# Mutating a minibinder against the LeuA allosteric domain

The target is a *Pseudomonas* protein containing the allosteric (dimerisation) domain of 2-isopropylmalate synthase LeuA.

Target sequence: MHVDGETQHWRGKGKGALEALVAGLPVAVEIMDYNEHAIGSGTTAKAAAYIELRVNGDRAVHGVGIDETITTASFRALFSALNRSLSQAQAKAA

Starting binder sequence: WYREVTFMIERGGREVPFIIRLSWDERERRYILEISFEGVTKTFRPKMLAEVFEIFLEEWEAAQ

Folding the sequences together gives this model.
């Protein structure tokens, strides 16, 4: 059986990039809050991203990501929150 | 079921597409994850969505 195809192209960073990514997922994701900032200073500074989201209208969860680049940190934060939300839903149903 | 998302990555002063295609195999109950970058396409068949995220992140980091 075949389902609808959807194609997107995205440039940029921040919440817009995350919105583009989640639009392609098989679950309904609402990004409720997004923050980013540097951790530390000097040559060892890293980027941190914090995300609050809901999956399929469930209770909101948070995710945190840290990486040398903000884009990767944002992806880490996003997937952390998504995994937590999906895992919590499965654990409760079990 | 099928989704495709493309991100543009700057490499050597040019923008190179990083393409993610995700679909679901109803018969085997597995995702089909296809990632294309710099003319190379890799195909993965993870069972769980969490594995899709993990693979994506690994490939994304390698493309940086």
């Amino acid at each position: 059986m075949h389902v609808d195809g959807e194609t997107q192209h995205w440039r940029g960073k921040g919440k817009g990039a995350l919105e583009a990514l989640v639009a392609g997922l098989p679950v309904a994701v609402e990004i409720m809050d997004y923050n980013e900032h540097a951790i530390g200073s000097g040559t060892t500074a890293k980027a941190a991203a914090y995300i609050e989201l809901r999956v399929n209208g469930d209770r909101a969860v948070h995710g945190v990501g840290i990486d040398e680049t903000i884009t990767t940190a944002s992806f880490r934060a996003l997937f952390s929150a998504l995994n937590r939300s999906l895992s919590q839903a499965q654990a409760k149903a079990a | 079921w099928y989704r495709e998302v493309t991100f543009m990555i700057e490499r050597g002063g040019r923008e190179v597409p990083f393409i993610i295609r995700l679909s679901w195999d109803e018969r085997e109950r597995r995702y089909i994850l296809e990632i294309s970058f710099e003319g190379v396409t890799k195909t993965f068949r993870p069972k769980m969505l969490a594995e899709v995220f993990e693979i994506f992140l690994e490939e994304w980091e390698a493309a940086q």

Every structure and binding outcome described here is a computational prediction, not a measurement.

## F7W, E26L and L57D

On the binder's first strand, F7 rests against target W10, A17, L21 and F75. Helix residue L57 meets target R76 and F79, while loop residue E26 has no steady partner. With these mutations, predicted affinity falls sharply.

The mutant cannot be placed confidently on the target. Tryptophan may crowd its site, or aspartate may suit F79 poorly, but the effects cannot be separated.

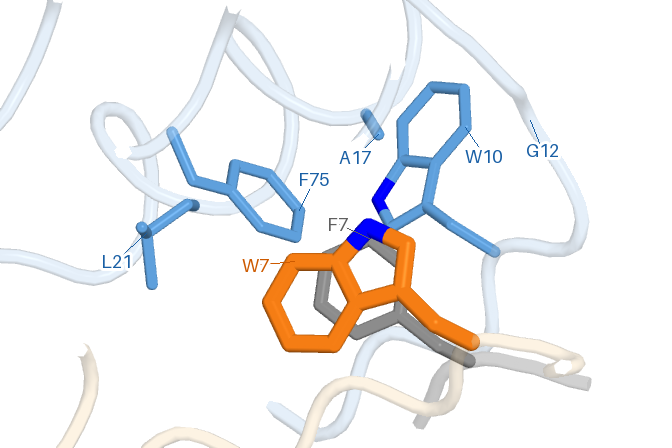
F7W, with the old side chain gray, the new one orange, and target residues including W10, L21 and F75 blue. Only one of the repeated predictions is pictured each time, with dashes for its possible hydrogen bonds; the text goes by what most predictions agree on, which may be fewer bonds.

## Y2R, R3K and A50E

Binder Y2 pairs its backbone with target D4 and touches G5, while binder R3 contacts target G24 and forms a salt bridge with E6. On the helix, A50 grazes target N83. When these mutations enter the starting design, predicted binding is essentially unchanged, so they are dropped.

K3 loses the salt bridge, but R2 adds backbone pairing with target E6, and E50 reaches target N83 and L86. Gains and losses may cancel.

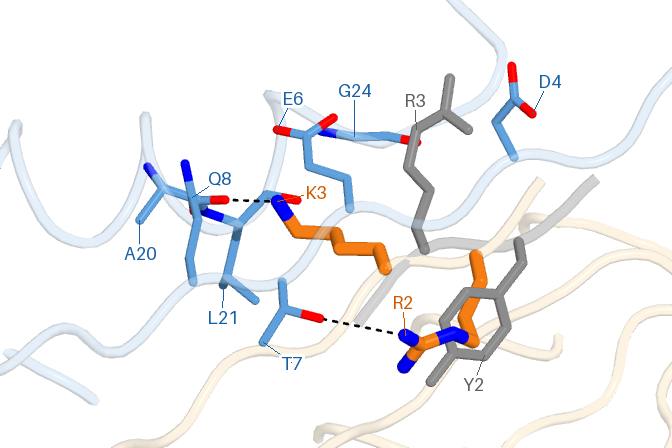
R3K and Y2R near target D4, E6 and G24.

## Y2W and E15L

Binder Y2, beside target D4 and G5, gets a larger ring, and second-strand E15, which pairs with target R11, loses its charge. This mutant is probably indistinguishable from the starting design in modelled binding and is not kept.

W2 lies against target G5 and E6 without the backbone bond to D4, and L15 makes no lasting contact. The R11 salt bridge seems dispensable here, unless W2 compensates.

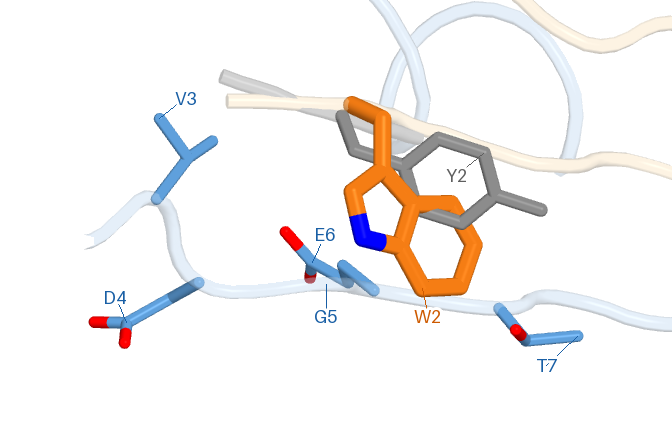
Y2W beside target D4, G5 and E6.

## W1S and Y2W

Y2W returns beside target D4 and G5, now with serine replacing the binder's terminal W1, which leans on target P26. If the binder takes on both, its predicted engagement is greatly enhanced. This becomes the best design so far.

S1 only brushes target D4, and W2 keeps the backbone bond to it. Removing the terminal ring may let the strand settle, though the contacts do not explain so large a gain.

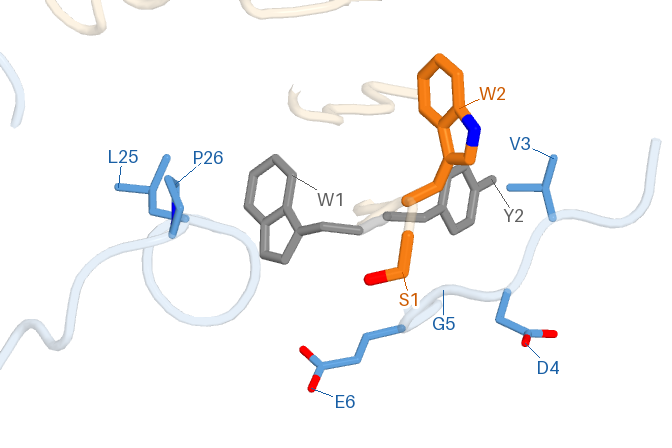
Y2W and W1S near target D4, G5 and P26.

## R3E and A50P

Binder R3 now pairs with target E6 and lies against G24 and L25; binder A50 skims target N83. What these mutations do to predicted binding is weaken it severely.

No reliable complex emerges. Glutamate could repel target E6, and proline, lacking a backbone hydrogen-bond donor, could disturb the binder's helix.

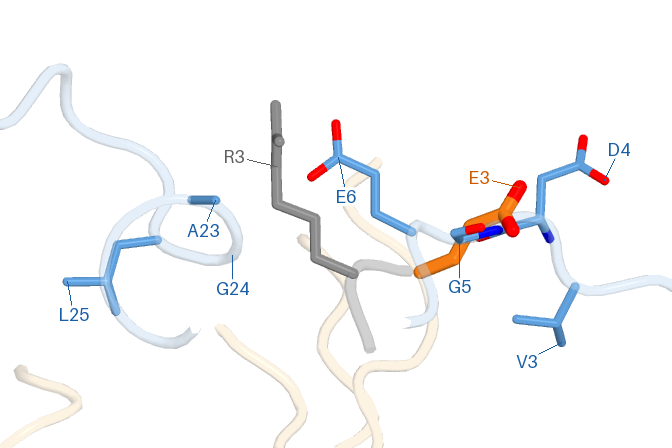
R3E laid onto the earlier design's pose, near target E6, G24 and L25.

## L22E and F53E

The binder's second-strand L22 lightly touches target G24, L25 and P26. Helix residue F53 nestles among target L25, F79, L82 and N83. In the prediction, this mutant seems to bind far less strongly than the best design so far.

Its placement is uncertain. Both mutations bring charge to largely nonpolar surfaces, where shedding water would probably be costly.

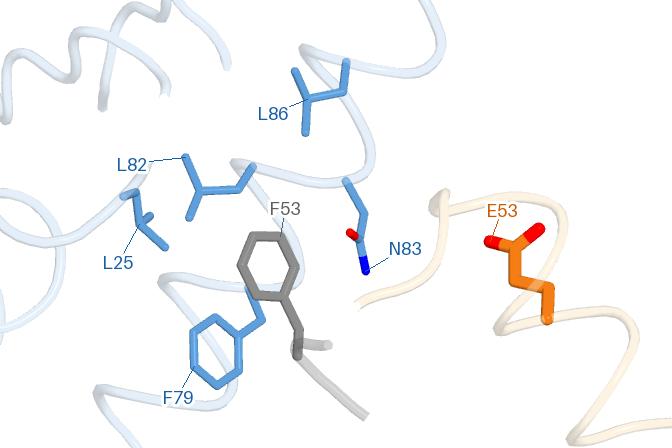
F53E laid onto the earlier design's pose, among target L25, F79 and L82.

## E4R and L22D

Binder E4 pairs its backbone with target E6, and binder L22 borders target G24 to P26. With E4R and L22D, expected affinity drops steeply.

Again there is no trustworthy pose. Both mutants with an acid at position 22 fare badly, suggesting that it prefers a nonpolar residue, although neither isolates that change.

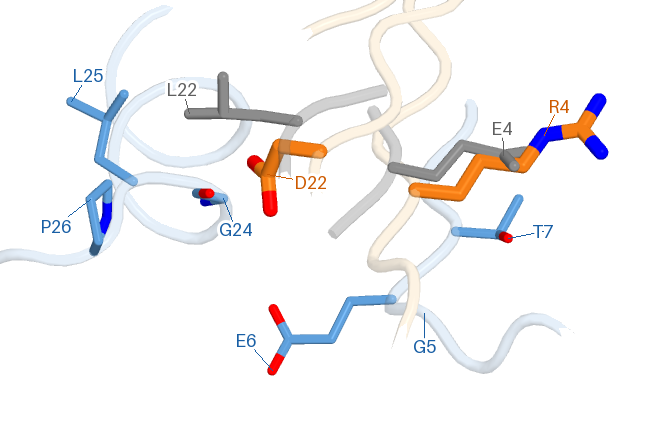
E4R and L22D laid onto the earlier design's pose, near target E6, T7, L25 and P26.

## T6I, E28R and E61K

Binder T6 makes backbone bonds with target Q8 and W10 and touches H9. Loop residue E28 has no stable contact. Helix residue E61 pairs with target R76 but sits near the like-charged D67. When these mutations are introduced, predicted binding improves, and all three are carried forward.

I6 keeps threonine's contacts, and its branched shape suits a strand. K61 touches target T72 and pairs with D67, but now faces the like-charged R76. Binder R3 loses its salt bridge in this model. Better strand packing or the exchanged charge pairing could underlie the gain.

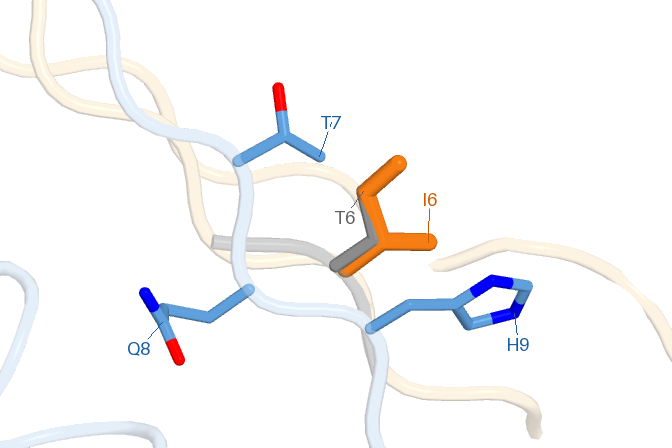
T6I beside target T7, Q8 and H9.

## I20F and M48T

The binder's second-strand I20 has no consistent contact, and loop residue M48 just reaches target Q90. This pair probably binds more tightly than the best design so far, by prediction, and both mutations are kept.

F20 reaches target L21, T48 has no steady partner, and binder V5 gains target A20, while binder W60 loses its packing against target T72. The larger ring plausibly extends the hydrophobic core, though M48T may contribute.

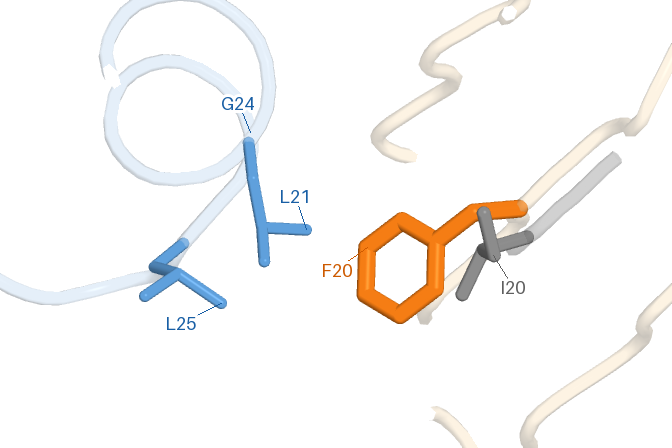
I20F near target L21, G24 and L25.

## E4K, E10Q and R21Q

On the binder's strands, E4 pairs with the backbone of target E6 and Q8 and touches T7. Binder E10 grazes target K13, and binder R21 grazes target M1 and V3. If the binder takes on these mutations, its predicted engagement is preserved; they are not adopted.

K4 loses the E6 bond but keeps the rest and adds target M1. Q10 has no lasting contact, and Q21 only brushes M1. These charges appear to matter little as a group.

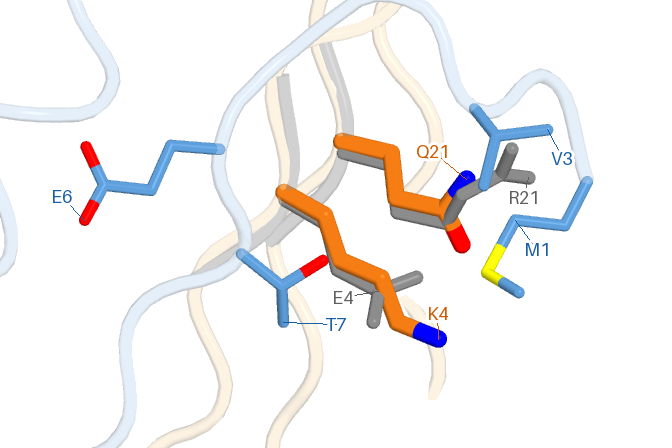
E4K and R21Q near target M1, V3, E6 and T7.

## E4L and I6Q

Binder E4 and I6 together hydrogen-bond to the backbone of target E6, Q8 and W10, and rest on T7 and H9. What these mutations do to computed binding is leave it about as it is, so neither is kept.

L4 still touches target T7 and Q6 skims target W10, but their backbone bonds disappear. The contacts do not explain why that loss is tolerated.

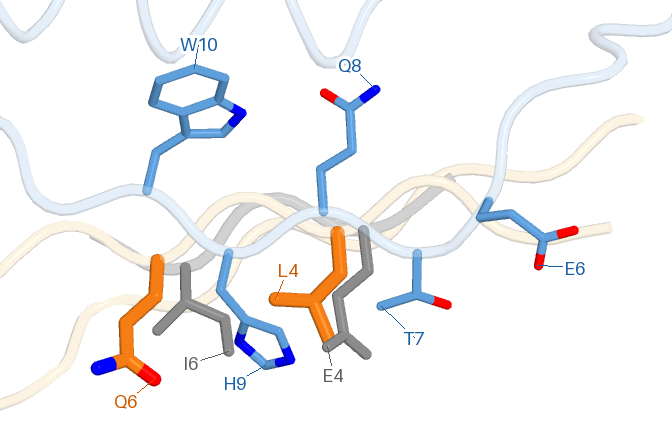
E4L and I6Q along target E6 to W10.

## E4S, V5T and F56Y

Binder E4 pairs with the target strand, and neighbouring V5 touches target Q8 and A20. Helix residue F56 sits against target L21, F75 and F79. This mutant seems, as modelled, to bind much less strongly than the best design so far.

S4 retains the pairing, T5 hydrogen-bonds to the backbone of target A20, and Y56 loses target F75. Burying hydroxyl groups at positions 5 and 56 may cost more than the new bond repays.

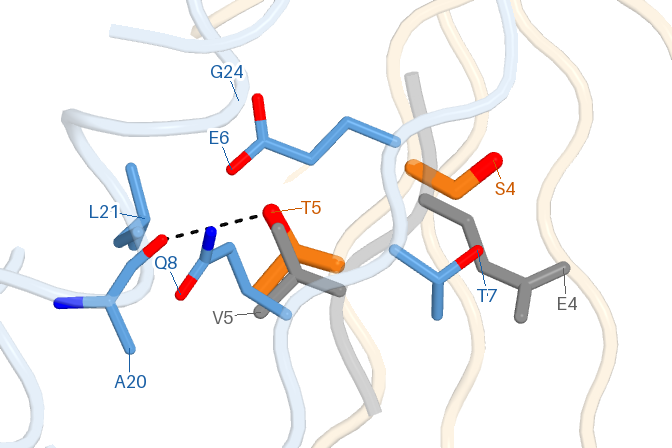
E4S and V5T near target E6, Q8 and A20.

## R3I and E15Y

In the best design so far, R3 again pairs with target E6, lies along G24 to P26, and hydrogen-bonds to the L25 backbone. Binder E15 pairs with target R11. With these mutations, predicted affinity falls a long way.

I3 keeps only target G24, and Y15 touches target R11 without a salt bridge. Binder F7 and L22 also lose target W10 and P26, respectively. Isoleucine probably lacks the reach and polar tip that serve arginine here.

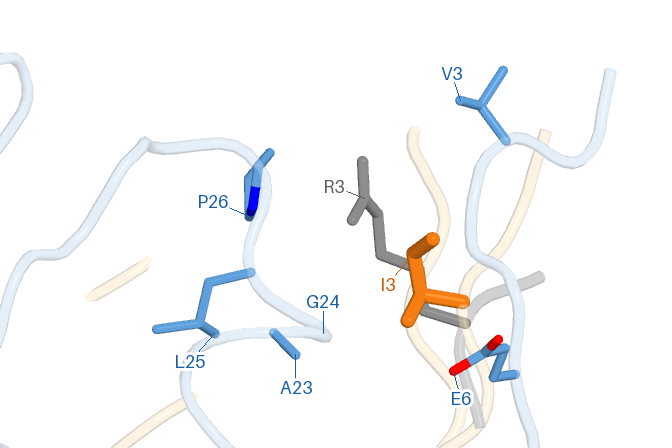
R3I near target E6, G24, L25 and P26.

## R3N, L22A and E34K

Binder R3 spans target E6 and G24 to P26. Binder L22 rests on target P26, and third-strand E34 grazes target M1. When these mutations are introduced, modelled binding is greatly weakened.

N3 retains only target G24, while A22 and K34 have no steady partners. Shortening positions 3 and 22 likely loosens the hold on the target's P26 loop.

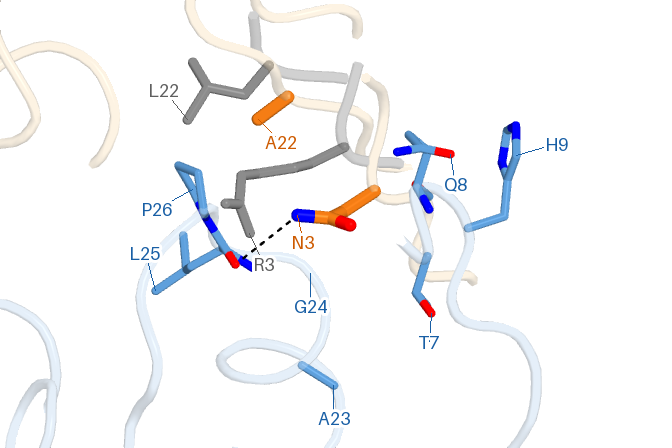
R3N and L22A near target G24, L25 and P26.

## W2Y, F20K and E34Q

Binder W2 skims target H2 to E6, binder F20 meets target L21, and binder E34 brushes target M1. The prediction flags this mutant as probably far looser than the best design so far.

None of the new residues holds a contact, and the first strand's contacts shift, with binder E4 losing its bond to target Q8. Lysine at the edge of the hydrophobic core is a plausible cause.

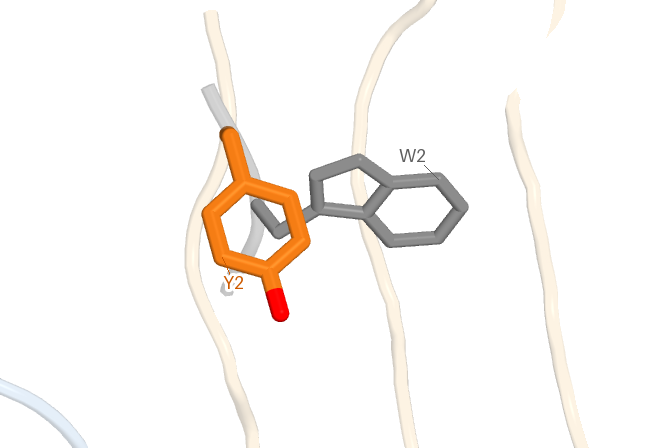
W2Y, with the old binder laid onto the new pose and no target residue close enough to draw.

## V5Y, F53I and K61E

Binder V5 touches target Q8 and A20, and binder F53 contacts target L25, F79, L82 and N83. Binder K61 rests on target T72, near R76. If the binder takes on these mutations, its engagement is expected to be badly impaired.

Y5 adds hydrogen bonds to the backbone of target A23 and G24, and E61 regains the R76 salt bridge. However, I53 loses target L25 and N83, and binder R3 and L22 lose target P26. Lost packing may outweigh the new polar bonds.

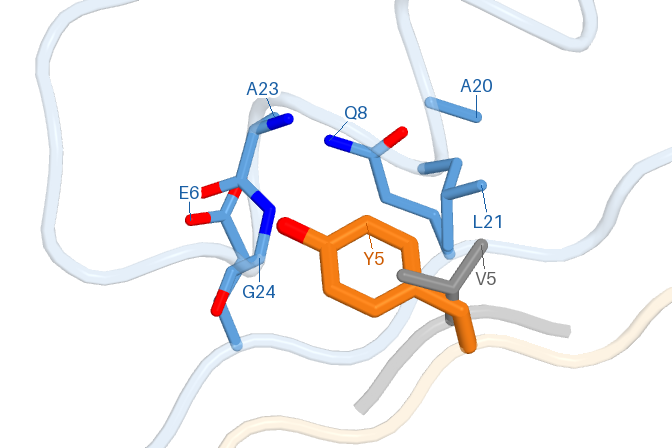
V5Y near target Q8, A20, A23 and G24.

## R3Y, M8I and Y31F

Binder R3 links target E6 with the P26 loop, first-strand M8 touches target R11, and third-strand Y31 grazes target P26. This mutant seems, by prediction, to bind about as strongly as the best design so far, and is set aside.

Y3 lies against target E6, Q8, A23 and G24, hydrogen-bonding to Q8 and the A20 backbone. I8 keeps target R11 and F31 settles on target P26, though binder F20 and L22 lose their contacts. Tyrosine's length and polar tip may let it stand in for arginine.

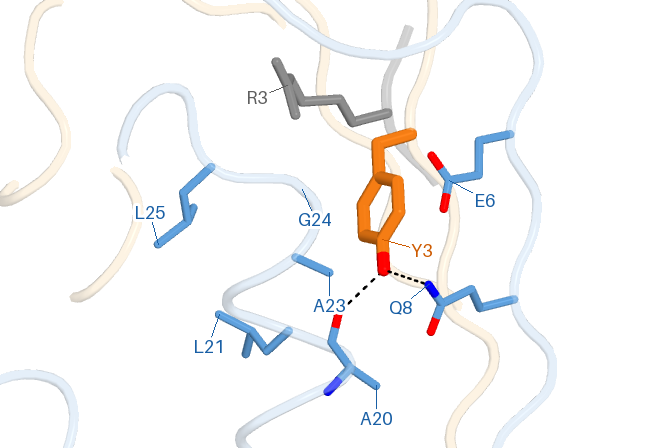
R3Y near target E6, Q8, A20 and G24.

## Y31R and F53L

Binder Y31 borders target P26, and binder F53 sits among target L25, F79, L82 and N83. With these mutations, computed affinity falls heavily.

R31 contacts target P26, L53 loses target N83, and binder R3 stops packing against target L25 and P26. Leucine may underfill the site, or R31 may disturb contacts with the loop.

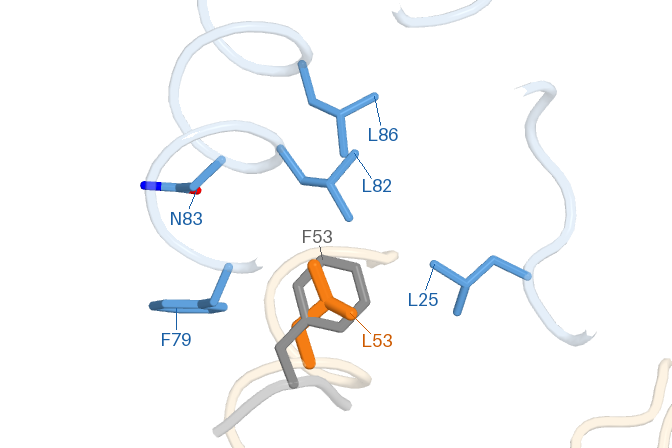
F53L among target L25, F79, L82 and N83.

## The final design and what the target wants

The best design overall carries W1S, Y2W, T6I, I20F, E28R, M48T and E61K. It has a confidently modelled interface and is predicted to bind far better than the start.

Final sequence: SWREVIFMIERGGREVPFIFRLSWDERRRRYILEISFEGVTKTFRPKTLAEVFEIFLEEWKAAQ

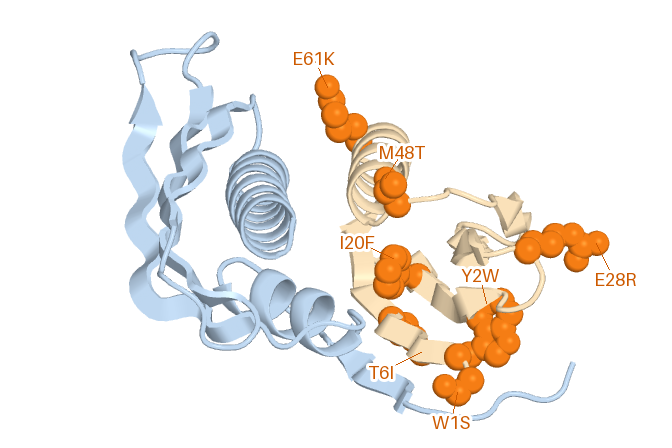
The final complex, with the target pale blue, the binder pale orange, and side chains that differ from the start as orange spheres.

The predictions favor a binder that pairs its first strand with target E6 to W10 and covers the nonpolar surface around target L21, L25, F75 and F79. Binder F7, F20, F53, F56 and W60 supply aromatic rings, supported by nonpolar V5, L22, L49 and L57. At position 3, they favor a long side chain with a polar tip: arginine serves, and mutants with lysine or tyrosine hold level. Binder positions 4 and 6 accept varied side chains, and serine at 1 with tryptophan at 2 accompanies the largest gain.

The predictions disfavor charge at binder positions 20, 22, 53 and 57, smaller aliphatic residues at 53, tryptophan at 7, hydroxyl groups at 5 and 56, and short or acidic residues at 3. Because every mutant combines changes, each of these preferences remains an inference.